Mutating a minibinder against Fulvivirga phosphoglycerate mutase

The target is phosphoglycerate mutase from Fulvivirga: MKRILLVAFGLLLFYQVYPQSDSITTVILVRHAEKDFAKDGDPVLTENGTARARLLAEILKNQSVDAVYSTPFNRTRQTVEPVASQKTLEVIDYNPFKLEEVIEIIEANKGKTLLISGHSNTVPLILNMMVNEDKYRQLDESDYDNLYIVSYLRKGNAKVLELQYGEVTNN

The starting minibinder is: MTREELEALIAELDRKLRLPEGAREALRALLEDPDVEPGSVEALRRIGDAWDKYLTPEEKAAAMRFMRRQ

All structures and binding effects described here are predicted by computer, and none is measured in a laboratory.

Q: The first design carries Leu44→Trp and Met64→Val. In the starting binder, Leu44 rests against target Phe97 and Leu99, and Met64 against target Pro72, Phe73, Pro96 and Phe97. Is the variant a stronger binder?

A: No, it is predicted to be far weaker, and the starting sequence remains the working design. No reliable bound position emerges. Tryptophan may be too bulky, or short, branched valine may lack methionine's reach, but the two effects cannot be separated.

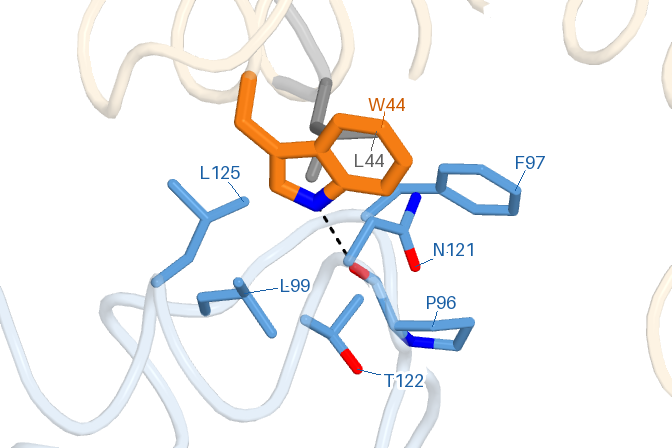
Leu44→Trp near target Phe97, Leu99 and Leu125, with the old side chain gray, the new one orange and target residues blue. Here and below, any dashes link polar atoms that lie close in one sampled model; only those that persist from model to model count as bonds in the text.

Q: Next, Leu44→Ser is paired with Gly48→Phe, both in the binder's third helix. Leu44 contacts target Phe97 and Leu99, while Gly48 grazes target Phe97 and Lys98. How does this variant bind compared with the working design?

A: It is predicted to bind much more weakly, and it cannot be placed on the target with confidence. Serine gives up nonpolar contact, and a phenyl ring may not fit where glycine lets the helix approach the target.

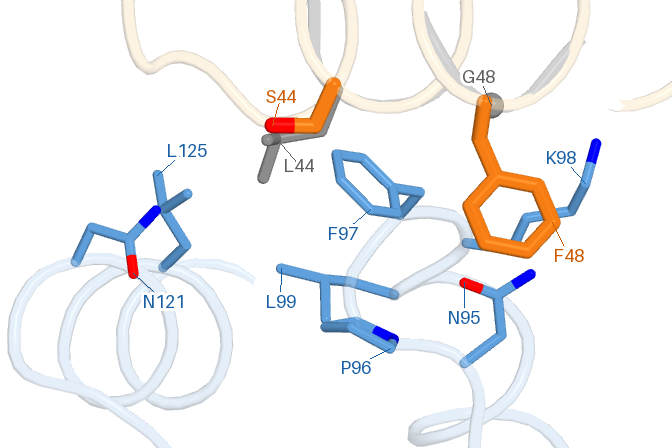
Leu44→Ser and Gly48→Phe, overlaid on the earlier pose near target Phe97, Lys98 and Leu99.

Q: Binder Met64, in the fourth helix, covers target Pro72, Phe73, Pro96 and Phe97, and Arg69, in the tail, has a backbone hydrogen bond with target Lys35. What's the verdict on Met64→Val with Arg69→Thr?

A: Unfavourable, with far weaker predicted binding and no dependable docking position. Both designs containing Val64 fare badly, which casts suspicion on it, although it is never tested alone.

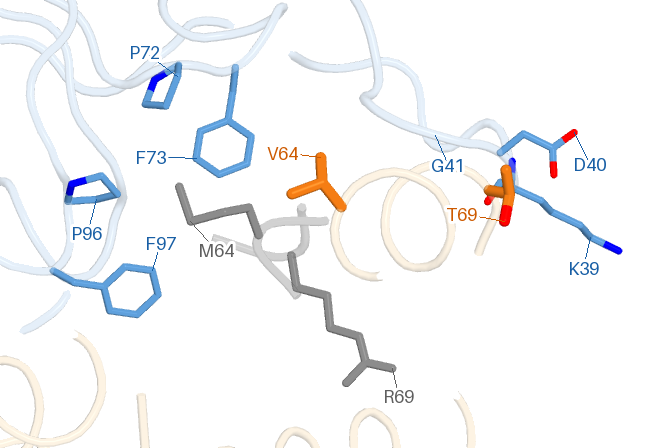
Met64→Val and Arg69→Thr, overlaid on the earlier pose near target Gly41, Pro72, Phe73 and Phe97.

Q: This design combines Leu44→Pro and Gln70→Thr. Leu44 lies against target Phe97 and Leu99. Gln70, the binder's last residue, hydrogen-bonds with target Arg31, His32 and Ser120 and touches target His119 and Asn121. Is the variant a stronger binder than the working design?

A: No, it is computed to be weaker. The binder shifts, bringing Pro44 onto target Leu125 and Met129 and moving binder Val41 to target Asn128 and Asn132. Thr70 only brushes target Lys35 and Arg75, and binder Arg45 loses its backbone hydrogen bond to target Phe97. Proline may distort the helix, and threonine may anchor the tail poorly.

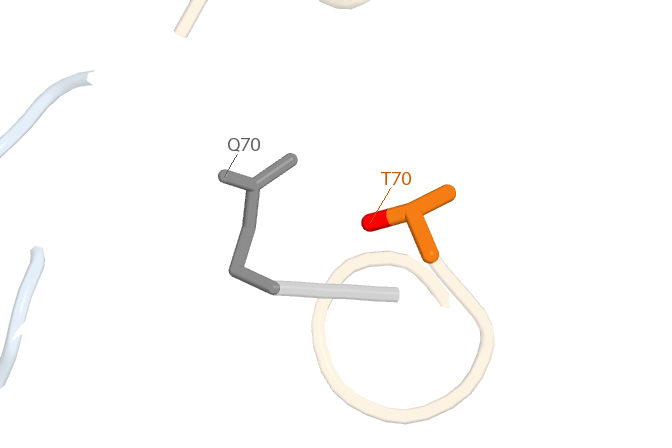
Gln70→Thr, with the old binder overlaid on the new pose and no target residue near enough to draw.

Q: Gln70→Glu puts a negative charge on that same terminal residue, which bonds with target Arg31, His32 and Ser120. How does binding compare with the working design?

A: The variant is predicted to bind more tightly, and it becomes the working design. Glu70 forms a salt bridge with target Arg31 and hydrogen bonds with target His119 and Ser120. Meanwhile, binder Met64 loses target Pro72, and binder Met67 loses target Phe73 and Arg75. In this sequence, at least, the charge pairing seems to outweigh those losses.

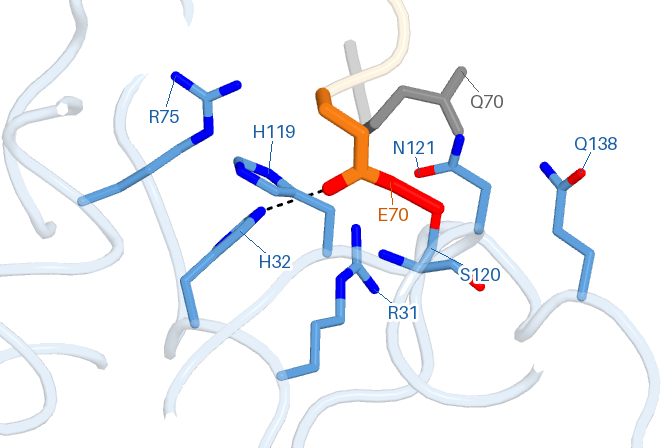
Gln70→Glu among target Arg31, His32, His119 and Ser120.

Q: In the working design, neither Leu31 in the second helix nor Arg68 in the tail keeps steady contact with the target. What's the verdict on Leu31→Val with Arg68→Ile?

A: Favourable: predicted binding improves greatly, and both mutations are kept. Ile68 nestles against target Phe73, Phe97 and His119, with a backbone hydrogen bond to target Arg75. Binder Met64 regains target Pro72, binder Arg65 reaches target Phe73, and binder Glu70 adds a backbone hydrogen bond to target Arg31. Val31 still has no lasting contact, so a nonpolar side chain settling among aromatic rings is the likelier explanation, though neither mutation is tested alone.

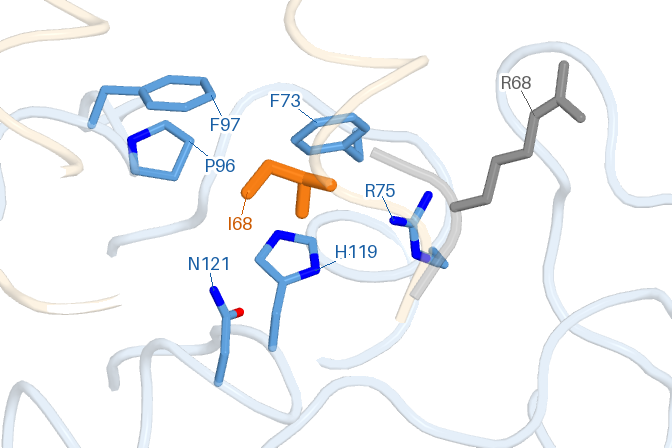
Arg68→Ile near target Phe73, Arg75, Phe97 and His119, with the old binder overlaid on the new pose.

Q: Leu44→Gly removes a side chain that now leans on target Phe97. Is this variant a stronger binder than the working design?

A: No, it is predicted to be about equivalent, and leucine stays. Gly44 hardly reaches target Phe97, so the leucine side chain appears dispensable here. The earlier losses involving position 44 may therefore reflect the partner mutations or the particular replacements more than the missing leucine.

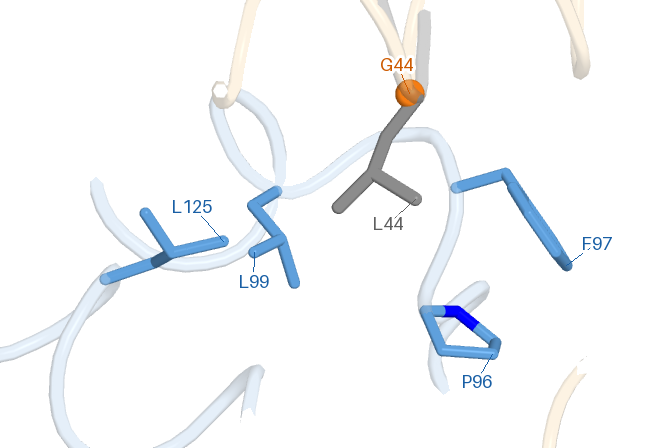
Leu44→Gly beside target Pro96, Phe97, Leu99 and Leu125.

Q: Now Arg18→Gly accompanies Trp51→Phe. Arg18 sits in a binder loop without steady target contact, and Trp51, in the third helix, touches target Phe97. How does the variant bind compared with the working design?

A: It binds more tightly in the prediction, and both mutations carry forward. Phe51 keeps the contact with target Phe97, and Gly18 gains none. The smaller ring may fit more comfortably, but the contacts do not explain the gain or show which mutation supplies it.

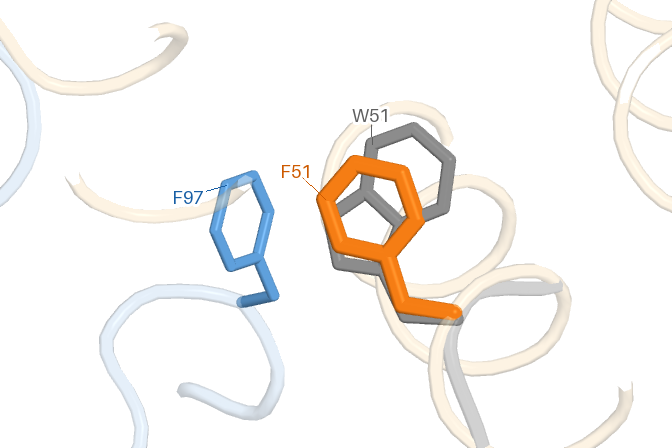
Trp51→Phe beside target Phe97.

Q: Binder Gly39, in a loop, skims target Leu125, while Val41, in the third helix, sits on target Leu125 and Met129. What's the verdict on Gly39→Arg with Val41→Lys?

A: Unfavourable, with weaker modelled binding. Arg39 only grazes target Leu125 and Gln138. Lys41 keeps target Met129, loses target Leu125 and lies near target Lys155. Placing a charge on a nonpolar patch, close to a like charge, is a plausible cost.

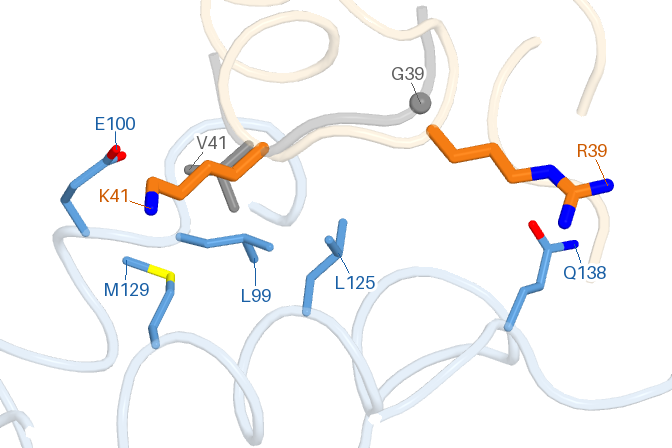
Gly39→Arg and Val41→Lys near target Leu125, Met129 and Gln138.

Q: Glu70→Gln restores the original terminal residue. Glu70 currently has salt bridges with target Arg31 and Lys35 and backbone hydrogen bonds with target Arg31, His32 and Ser120, and it touches the like-charged target Glu141. Is the variant a stronger binder?

A: No, it is computed to be roughly equivalent, and Glu70 stays. Gln70 gives up the salt bridges but hydrogen-bonds with target Glu141 and His119, while binder Arg69 gains a backbone hydrogen bond to target Lys35. Lost attraction and relieved repulsion may cancel, suggesting that glutamate's earlier advantage depends on the surrounding sequence.

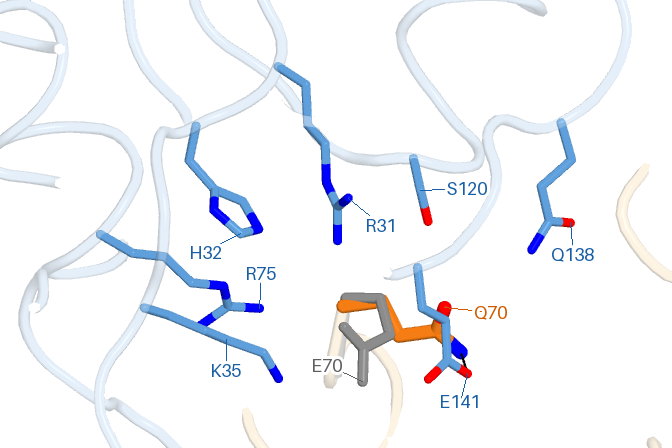
Glu70→Gln among target Arg31, Lys35, Ser120 and Glu141.

Q: This design has Ser40→Pro and Arg45→Thr. Ser40, just before the third helix, lightly touches target Leu125, and the backbone of Arg45 hydrogen-bonds to that of target Phe97. How does it bind compared with the working design?

A: It is expected to bind far more weakly. Pro40 rests on target Leu125 and Thr45 keeps the backbone bond, while binder Leu44 loses contact with target Leu99. These modest changes do not explain so large a drop, though threonine's poor helix-forming tendency could contribute.

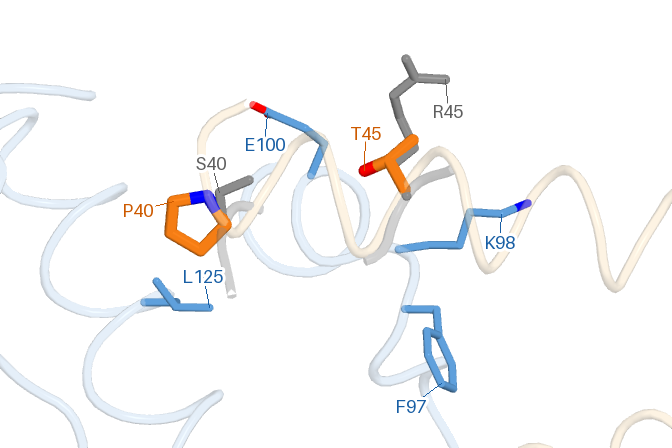
Ser40→Pro and Arg45→Thr near target Phe97, Lys98, Glu100 and Leu125.

Q: Binder Ser40 brushes target Leu125, and its neighbour Val41 contacts target Leu125 and Met129. What's the verdict on Ser40→Phe with Val41→Ile?

A: Unfavourable: predicted binding is much weaker, and no trustworthy bound arrangement appears. Both replacements are larger and nonpolar, so the start of this helix may have little room for added bulk, even facing a hydrophobic patch.

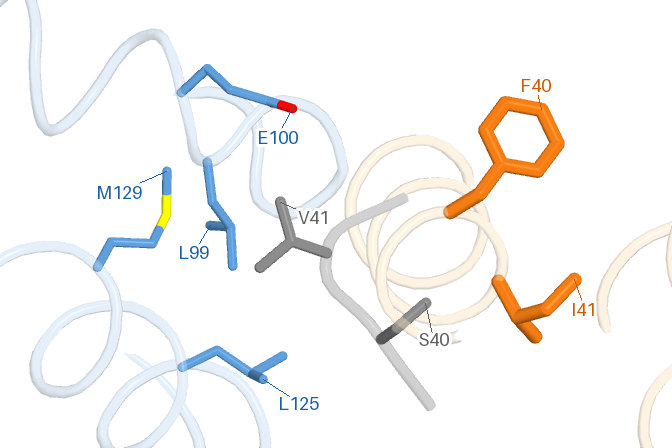
Ser40→Phe and Val41→Ile, overlaid on the earlier pose near target Leu99, Leu125 and Met129.

Q: Pro34→Leu alters a binder loop residue with no steady target contact. Is this variant a stronger binder than the working design?

A: No, it is modelled as about equivalent and is not adopted. Leu34 makes no lasting contact either, which probably accounts for the lack of effect.

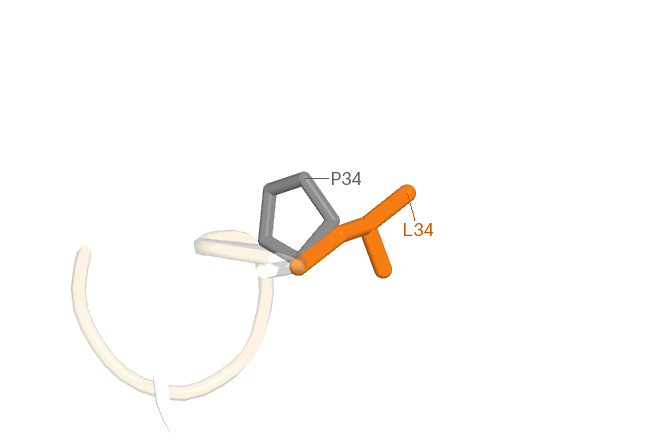
Pro34→Leu, with no target residue near enough to draw.

Q: Ile47→Val shortens a third-helix side chain that lies against target Phe97. How does the variant bind compared with the working design?

A: It is predicted to bind much as the working design does, and isoleucine stays. Val47 still reaches target Phe97, so either branched nonpolar residue seems adequate.

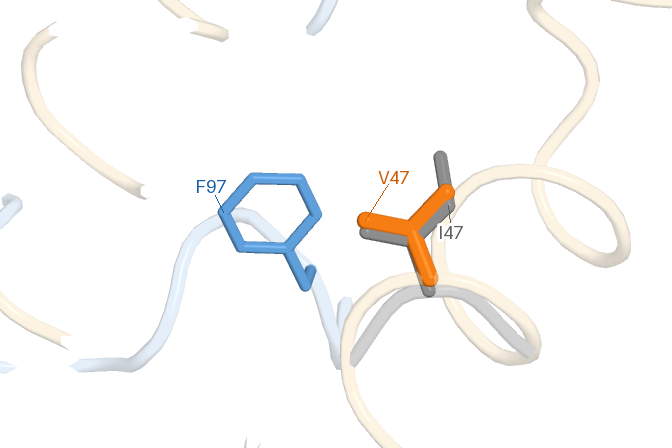
Ile47→Val beside target Phe97.

Q: Binder Met64 contacts target Pro72, Pro96 and Phe97, and binder Arg65 lies along target Asp42 and Phe73. What's the verdict on Met64→Thr with Arg65→Asp?

A: Unfavourable, with weaker computed binding. Thr64 touches target Phe73 and Phe97 but neither proline, and Asp65 only skims target Gly41, Asp42 and Phe73. Binder Asp49 also loses its salt bridge to target Lys98. Threonine may cover the nonpolar surface less well, and aspartate may be repelled by target Asp42.

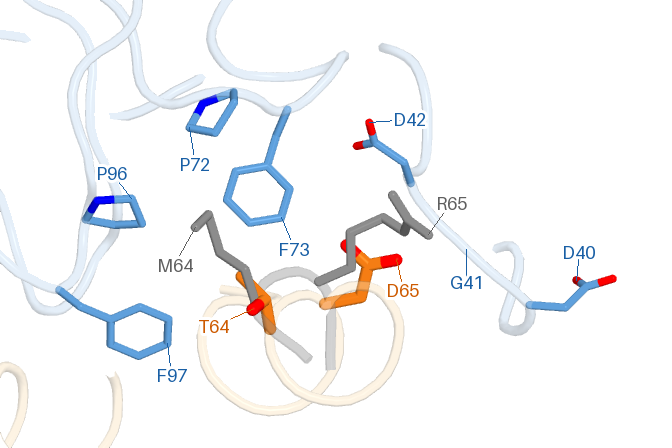
Met64→Thr and Arg65→Asp near target Asp42, Pro72, Phe73, Pro96 and Phe97.

The best design overall carries Arg18→Gly, Leu31→Val, Trp51→Phe, Arg68→Ile and Gln70→Glu. It is predicted to bind far better than the start, with a confidently modelled interface.

Its sequence is: MTREELEALIAELDRKLGLPEGAREALRALVEDPDVEPGSVEALRRIGDAFDKYLTPEEKAAAMRFMIRE

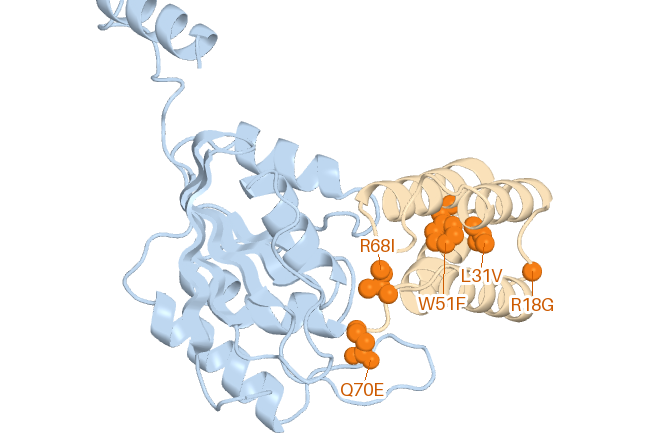
The final complex, with the target pale blue, the binder pale orange and side chains that differ from the start as orange spheres.

The predictions favour a binder that surrounds target Phe97 with nonpolar side chains, here Leu44, Ile47, Phe51, Met64, Met67 and Ile68. The largest gain accompanies isoleucine at 68, facing target Phe73, Phe97 and His119. Phenylalanine at 51, long, flexible methionine at 64 and compact valine at 41, against target Leu125 and Met129, also appear preferred, though all this evidence comes from paired mutations. Binder position 44 tolerates glycine, and 47 tolerates valine.

Around that core, the favoured design pairs binder Asp49 and Asp52 with target Lys98 and bonds the backbone of binder Arg45 to target Phe97. Its tail ends in a polar residue near target Arg31 and Glu141, where glutamate and glutamine ultimately serve about equally.

The predictions disfavour designs that add bulk at binder positions 40, 41, 44 or 48, put proline at 40 or 44, or place short, branched residues at 45 or 64. They also disfavour those bringing positive charge to binder position 41, near target Lys155, or negative charge to 65, near target Asp42. Each of these cautions likewise rests on mutations made in pairs.